Side-chain substitutions in a nanobody against a Streptomyces acyl carrier protein

The target is an acyl carrier protein from an unclassified Streptomyces, possibly one domain of it: MSADTTTRIETEVLGFVKERTGLELGAADDLFATGAVTSLFAMHLVTHVEQTYGVSVTGSLLKLDNFRSASAVAALVTTLRQEP

The starting binder is this nanobody (VHH): QVQLQESGGGLVQPGGSLRLSCTASESDVTYLYEGWYRQISGKERELVARIIYLLDKIDYSDSVKGRFTITRDNTKNTVYLQMNSLKRGDTAVYYCNAYLILGGRPEDIWGQGTQVTVSS

This is the structural model for those sequences.
């Protein structure tokens, strides 16, 4: 996956975060550092990623390290799209 | 369709123990959380315990904390609720619940319920 594609995914995730939380974060910033509705945001984020990118995050892949930042999400999506 | 099958309910004396089991019919879906709710007669359904997978977090209601333990056996696709030091106030229908993503859509799935009765 090209650097341009990675940046696009990061931007889209940060847009989702801004829409849901009002926060303007950088690609490496911790998405879960704030907020009283952390569990609900986490579920919405996973759902959004699966819907937007057509991927399934099952089993051991469903862990915070893979969703902690926009960059982590982009790396996860890249990995899942390259596996048959 | 994902289906949840509960077992392990029954009649027990105060101070006794029971273990509830909930087996899900599908393993190849994204489980966001799984757990147990209960409905005490005349009251609203309330959370007992749940596992939130992304956060590796377990929520217990205050009324069961220290007495009930939720665990998961991934090889059997089964969630357990170990209920110790049972009280008459624990008498309820216990429901297994899962919130999961199927075909890109979040789904809230419930079992049929299992009766737990604590009585001497």
């Amino acid at each position: 996956m090209s650097a341009d594609t990675t940046t696009r995914i990061e931007t889209e995730v940060l847009g989702f975060v801004k829409e849901r939380t009002g926060l303007e974060l950088g690609a490496a910033d911790d998405l879960f550092a704030t907020g009283a509705v952390t569990s609900l945001f986490a579920m919405h984020l996973v759902t959004h990623v699966e819907q937007t990118y057509g991927v399934s995050v099952t089993g051991s892949l469903l862990k915070l390290d893979n969703f902690r930042s926009a960059s982590a999400v982009a790396a996860l999506v890249t990995t899942l799209r390259q596996e048959p | 369709q994902v289906q949840l099958q509960e077992s392990g309910g029954g009649l027990v004396q105060p101070g006794g123990s029971l273990r509830l089991s909930c087996t899900a019919s599908e393993s190849d879906v994204t489980y966001l959380y799984e757990g147990w709710y209960r409905q005490i007669s005349g009251k609203e359904r309330e959370l007992v315990a749940r596992i939130i997978y992304l956060l590796d977090k377990i929520d217990y209601s205050d009324s069961v904390k220290g007495r009930f333990t939720i665990t998961r056996d991934n090889t059997k696709n089964t969630v357990y609720l170990q209920m110790n030091s049972l009280k008459r106030g624990d008498t309820a229908v216990y429901y297994c619940n899962a919130y999961l993503i199927l075909g890109g859509r979040p789904e809230d799935i419930w079992g049929q319920g299992t009766q737990v009765t604590v009585s001497s």

All structures and binding effects here are computed, and none is measured. Numbering runs sequentially along each chain, not by an antibody scheme, and every substitution is in the binder.

The site combines helical target residues, including Ser39, Ala42, Met43, Val46, Thr47, Glu50, Gln51 and Phe67, with loop residues such as Phe32, Val57, Leu62 and Lys63. The starting nanobody, our first lead, reaches it with all three binding loops, CDR1, CDR2 and CDR3.

The first mutant is Leu32Ile in CDR1, where the leucine rests against target Met43 and Val46. With this substitution, binding should weaken sharply relative to the start. The mutant has no reliable placement on the target. Isoleucine is similarly hydrophobic but branches closer to the backbone, so shape probably matters here.

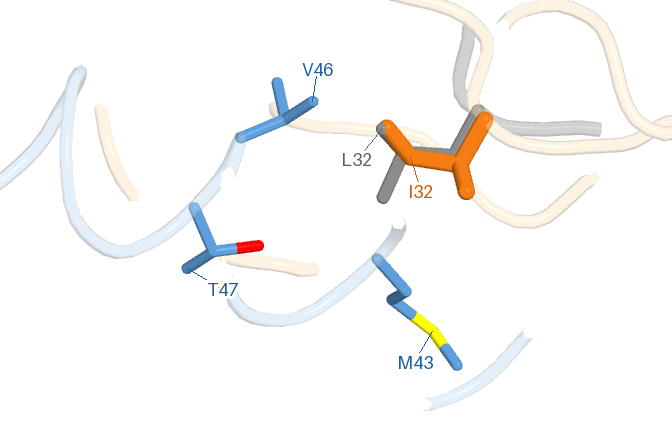
Leu32Ile beside target Met43, Val46 and Thr47, with the old side chain gray, the new one orange and target residues blue. Each close-up shows one of several predicted models, with close polar atoms joined by dashes; the text follows the consensus of the predictions, so the two can differ.

Tyr53Phe removes the hydroxyl from a CDR2 residue that only grazes target Leu62. Predicted recognition of the target is about the same, so the lead stays. Phenylalanine makes the same marginal contact, suggesting that the hydroxyl contributes little.

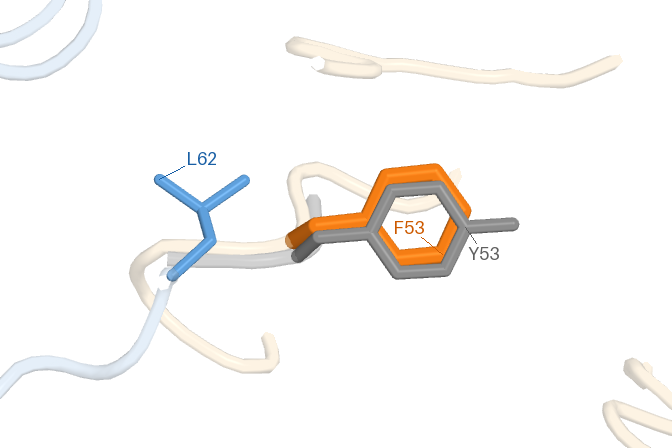
Tyr53Phe beside target Leu62.

Thr30Trp replaces a CDR1 threonine that hydrogen bonds to target Glu50 and the Val57 backbone, while lying against both residues and Leu62. Predicted binding drops steeply. No dependable pose emerges. The likely trouble is that a bulky indole cannot reproduce the hydrogen bonds of a small, closely surrounded hydroxyl.

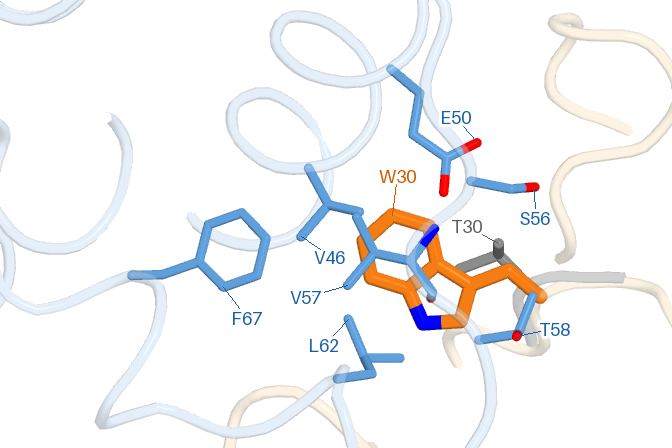
Thr30Trp laid onto the earlier pose, near target Glu50, Val57, Leu62 and Phe67.

Leu55Gln puts an amide where a CDR2 leucine contacts target Phe32, Ser39 and Ala42. The modelled interaction loses strength against the current lead. Glutamine touches and hydrogen bonds to target Ser39 but gives up the other two, while binder Leu54 adds packing against target Leu64. The new hydrogen bond apparently does not repay the lost nonpolar contact.

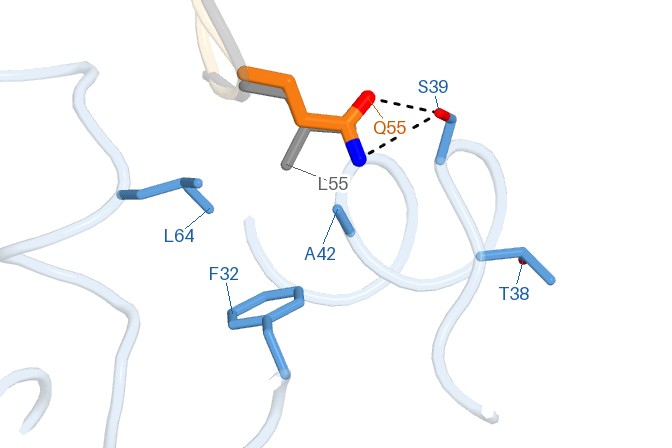
Leu55Gln among target Phe32, Ser39, Ala42 and Leu64.

Thr30Asp swaps the threonine bonded to target Glu50 and the Val57 backbone for a small acid. Next to the current lead, this mutant is predicted to bind far worse. Its placement is uncertain, but a carboxylate would plausibly repel that glutamate, and it cannot donate a hydrogen bond as threonine does.

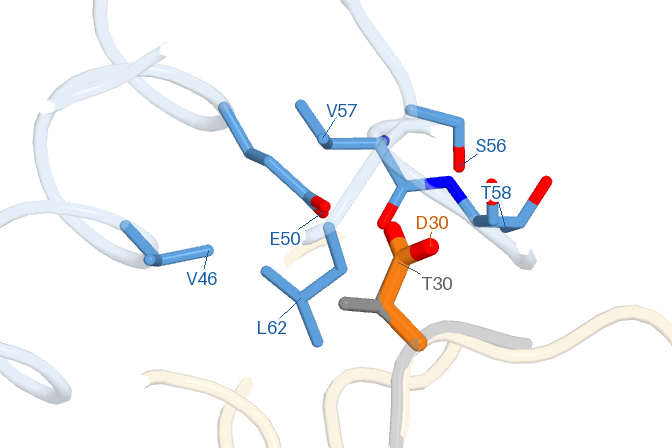
Thr30Asp laid onto the earlier pose, near target Glu50, Val57 and Leu62.

Consider Leu54Tyr in CDR2. The leucine nestles among target Ala42, Leu62, Lys63 and Phe67, and its backbone hydrogen bonds to that of target Leu64. Computed affinity is greatly lowered relative to the current lead. There is no trustworthy pose, and a long, rigid phenol may simply not fit the space leucine fills.

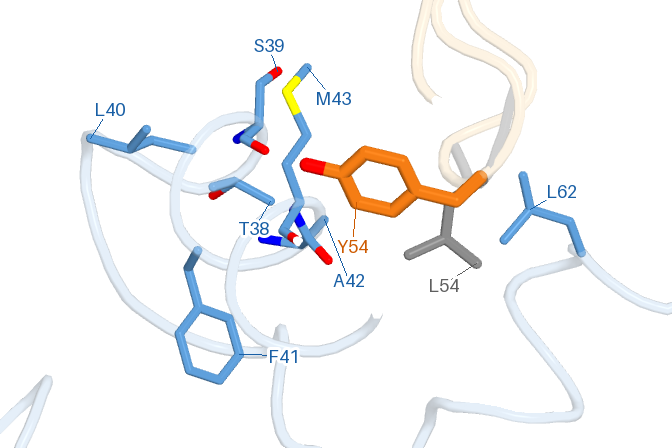
Leu54Tyr laid onto the earlier pose, near target Ser39, Ala42, Met43 and Leu62.

Leu54Phe brings a ring with no hydroxyl to the same cluster of target Ala42, Leu62, Lys63 and Phe67. Binding should weaken, though less severely than with tyrosine. Again the binder cannot be placed with confidence. Since phenylalanine is fully nonpolar, the ring's size or flatness is probably part of the problem.

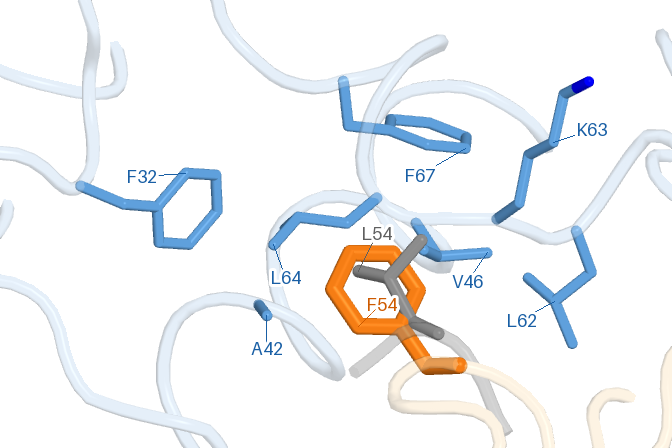
Leu54Phe among target Ala42, Leu62, Lys63 and Phe67.

The next mutant pairs Tyr53Pro with Ile101Leu. The tyrosine skims target Leu62, and the CDR3 isoleucine lies along target Val46, Thr47 and Glu50. Predicted recognition is better, and both substitutions enter the current lead. Each new residue keeps its predecessor's partners, while binder Pro106 loses its packing against target Thr47. Proline may stiffen CDR2, or leucine may sit more comfortably on the helix, but this mutant cannot separate the two.

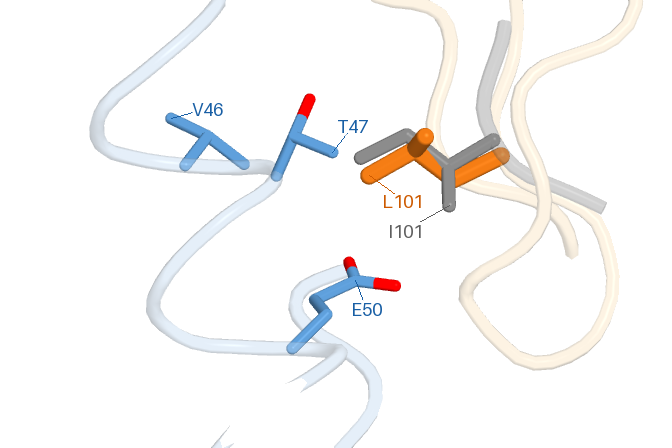
Ile101Leu beside target Val46, Thr47 and Glu50.

Leu102Arg changes a CDR3 residue with no consistent target contact. Modelled binding rises, and the substitution is carried forward. Arginine has no consistent partner either. Elsewhere, the backbone of binder Gly104 gains a hydrogen bond to target Glu50, binder Leu55 firms up its contact with target Phe32, and binder Thr30 stops packing against Glu50 while keeping its hydrogen bond. The benefit looks indirect, perhaps a small adjustment of the loop.

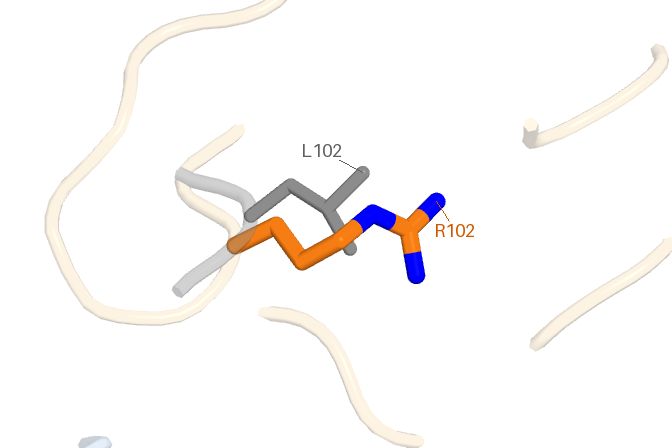
Leu102Arg, with no target residue close enough to draw.

Leu32Trp enlarges the side chain that meets target Met43 and Val46. The predicted interaction loses a great deal of strength against the current lead, and no convincing pose remains. Taken with the isoleucine result, this suggests a spot fitted to leucine's shape, where hydrophobicity alone is not enough.

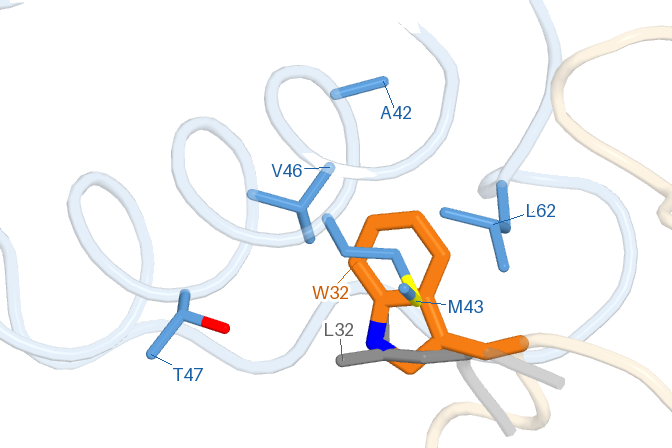
Leu32Trp near target Ala42, Met43, Val46 and Leu62.

Pro53Val and Leu54Trp come together, replacing a proline that brushes target Leu62 and the leucine set among target Ala42, Leu62, Lys63 and Phe67. Next to the current lead, this mutant is expected to bind far worse. Its position on the target is unresolved. Crowding by tryptophan would fit the other aromatic results at position 54, although valine's share is unknown.

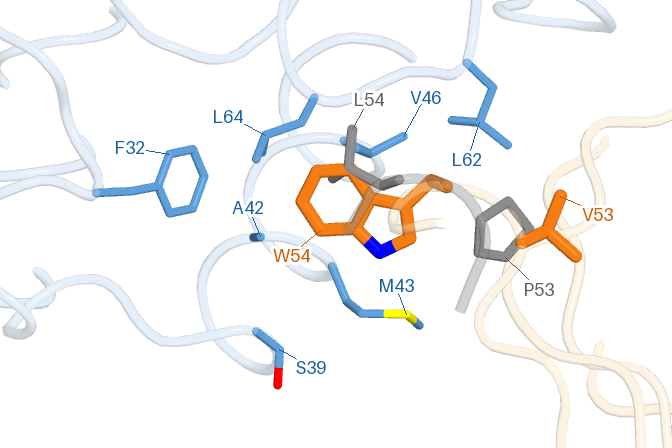
Leu54Trp and Pro53Val near target Phe32, Ala42, Leu62 and Leu64.

Take Gly103Pro, at a CDR3 glycine that lightly touches target Glu50 and Ser56. Predicted affinity falls far below that of the current lead, with no reliable pose to inspect. Proline restricts the backbone, so it may distort the turn that presents neighbouring binder Gly104 for hydrogen bonding.

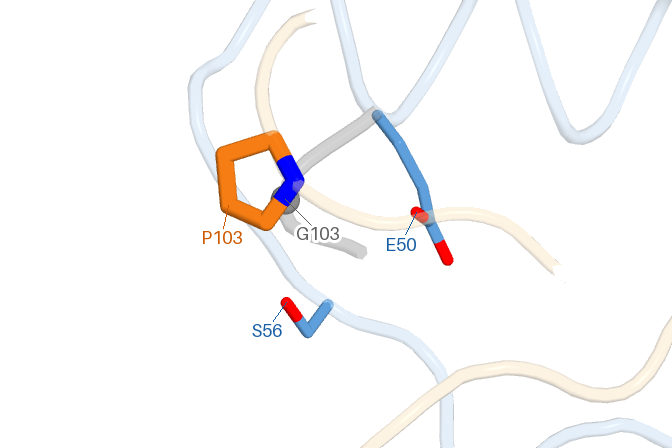
Gly103Pro beside target Glu50 and Ser56.

Tyr33Arg replaces a CDR1 ring that leans on target Met43. With this substitution, binding should strengthen, and the mutant becomes the current lead. Arginine only just reaches that methionine and gains no new partner, so the contacts do not explain the improvement.

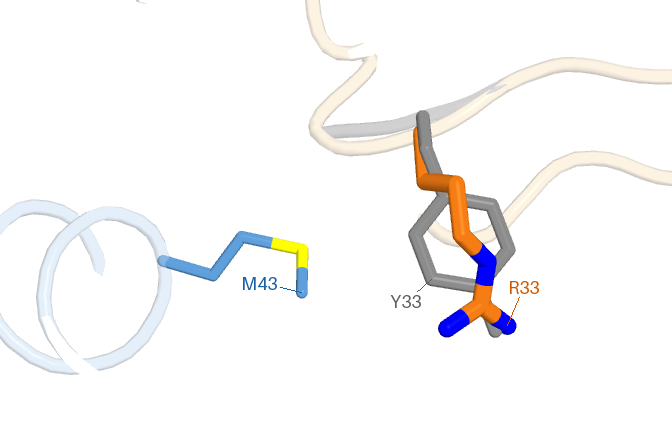
Tyr33Arg beside target Met43.

Thr30Glu puts a longer acid in place of the threonine, which still hydrogen bonds to target Glu50 and the Val57 backbone and contacts Val57 and Leu62. Predicted recognition is much poorer, and the binder has no settled placement. As with aspartate, charge repulsion and loss of the hydroxyl are likely causes.

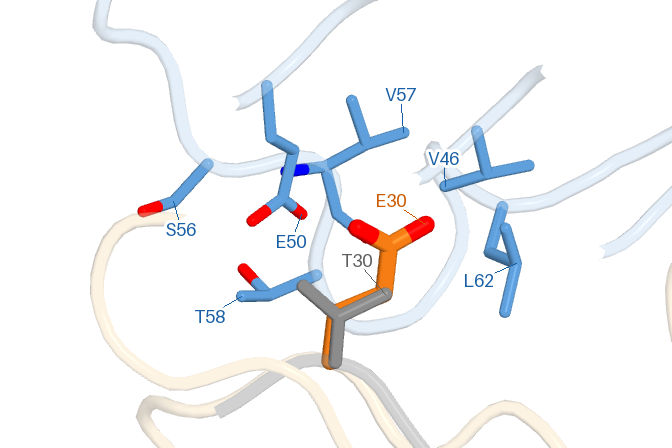
Thr30Glu laid onto the earlier pose, near target Glu50, Val57 and Leu62.

Asp28Gln removes a negative charge from a CDR1 position on the fringe of target Thr58. Computed binding stays about level, and the current lead is kept. Glutamine's contact is just as faint, so this edge position seems to matter little.

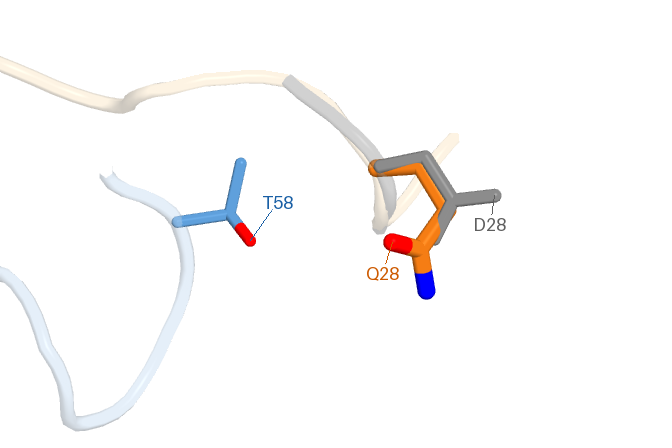
Asp28Gln beside target Thr58.

Leu54Gly deletes the side chain held among target Ala42, Leu62, Lys63 and Phe67. The modelled interaction is far weaker than the current lead's. The binder adopts a different pose, with glycine merely brushing target Leu61 and Leu80. Leucine probably anchors the original orientation by filling a space that glycine leaves empty and aromatic rings fit badly.

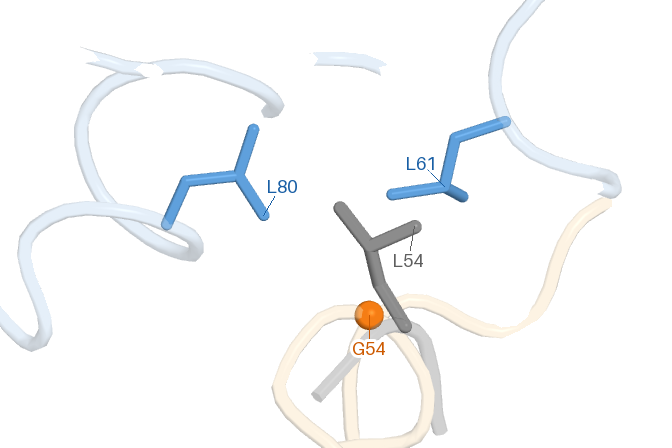
Leu54Gly with the old binder laid onto the new pose, near target Leu61 and Leu80.

Leu54Tyr now appears alongside Pro106Ala. The leucine contacts target Ala42, Leu62, Lys63 and Phe67, and the CDR3 proline grazes target Gln51. Next to the current lead, the pair is predicted to bind far worse. Tyrosine trades target Lys63 and Phe67 for Met43 and Val46, and alanine has no lasting contact.

The rest of the interface shifts too. Binder Thr30 and Pro53 gain packing against target Glu50 and Leu62 respectively, and binder Asp56 hydrogen bonds to the target's Leu64 backbone. However, binder Leu101 loses target Val46, and binder Gly104 loses its bond to target Glu50. Tyrosine is the likelier culprit given its earlier result alone, though alanine may contribute.

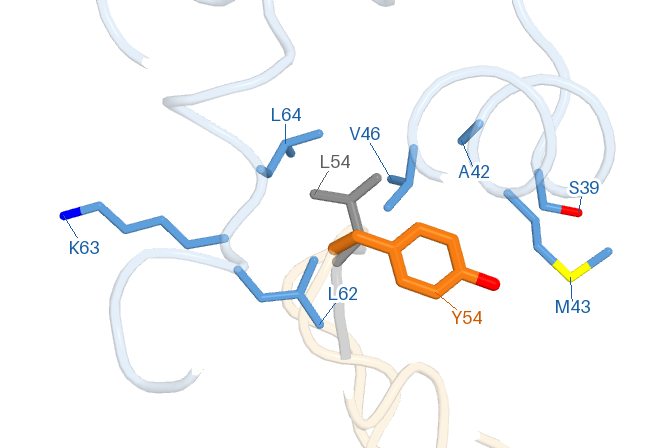
Leu54Tyr among target Ala42, Met43, Val46 and Leu62.

Consider Lys57Ser, which shortens a CDR2 side chain that scarcely reaches target Ser39. Expected affinity is neither clearly raised nor lowered, so the current lead stands. Serine makes no consistent contact, which suggests the lysine adds little.

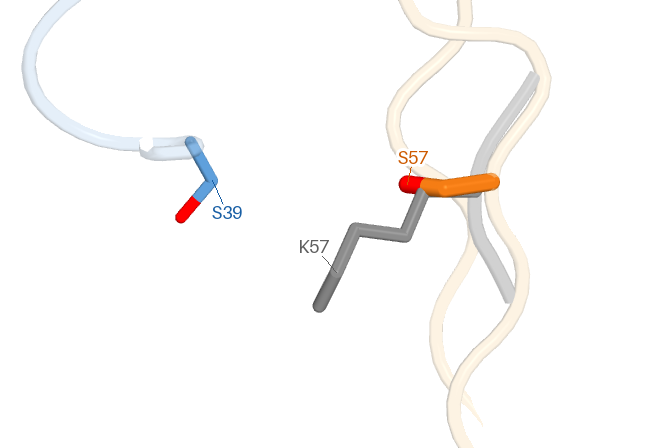
Lys57Ser beside target Ser39.

Pro53Tyr restores the original residue where proline skims target Leu62. Binding should persist about unchanged, and proline stays. Tyrosine makes the same slight contact. This reversal points to Ile101Leu as the likelier source of the earlier paired gain, although the background has since changed.

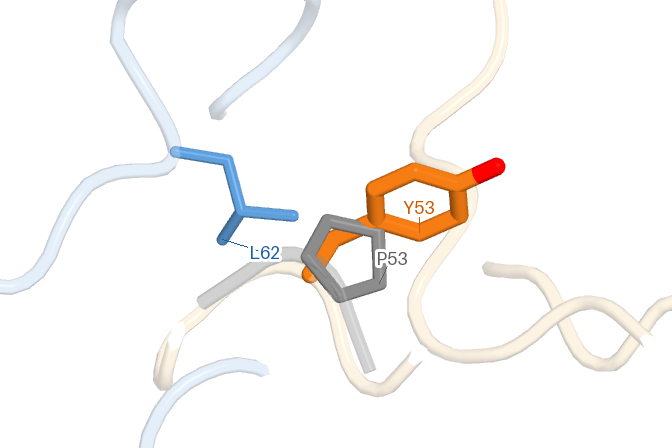
Pro53Tyr beside target Leu62.

The best design overall carries Tyr33Arg, Tyr53Pro, Ile101Leu and Leu102Arg. It is predicted to bind far better than the start, and its interface is modelled with confidence.

Its sequence is: QVQLQESGGGLVQPGGSLRLSCTASESDVTYLREGWYRQISGKERELVARIIPLLDKIDYSDSVKGRFTITRDNTKNTVYLQMNSLKRGDTAVYYCNAYLLRGGRPEDIWGQGTQVTVSS

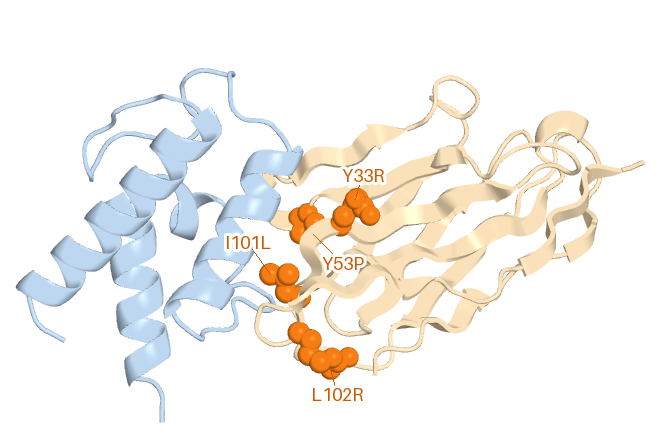
The final complex, with the target pale blue, the binder pale orange and side chains that differ from the start as orange spheres.

Against this target, the predictions favor leucines on the nonpolar surface, with a few well-placed hydrogen bonds beside them. Binder Leu32 covers target Met43 and Val46, binder Leu54 sits among target Ala42, Leu62, Lys63 and Phe67, and binder Leu55 meets target Phe32, Ser39 and Ala42. Binder Leu101 lies along target Val46, Thr47 and Glu50, and binder Ile52 adds contact with target Ser39. For the polar part, they favor a small hydroxyl side chain, binder Thr30, bonding to target Glu50 and the Val57 backbone, plus a CDR3 that keeps Gly103 and offers the Gly104 backbone to target Glu50 and Gln51.

They also favor arginine at binder positions 33 and 102, for reasons direct contacts do not reveal, and are largely indifferent to the single substitutions tried at 28, 53 and 57. They disfavor acids or tryptophan at 30, isoleucine or tryptophan at 32, aromatic rings or glycine at 54, glutamine at 55 and proline at 103. In these models, it pays to preserve side-chain size and shape at the centre of the interface and to look for gains around its edge.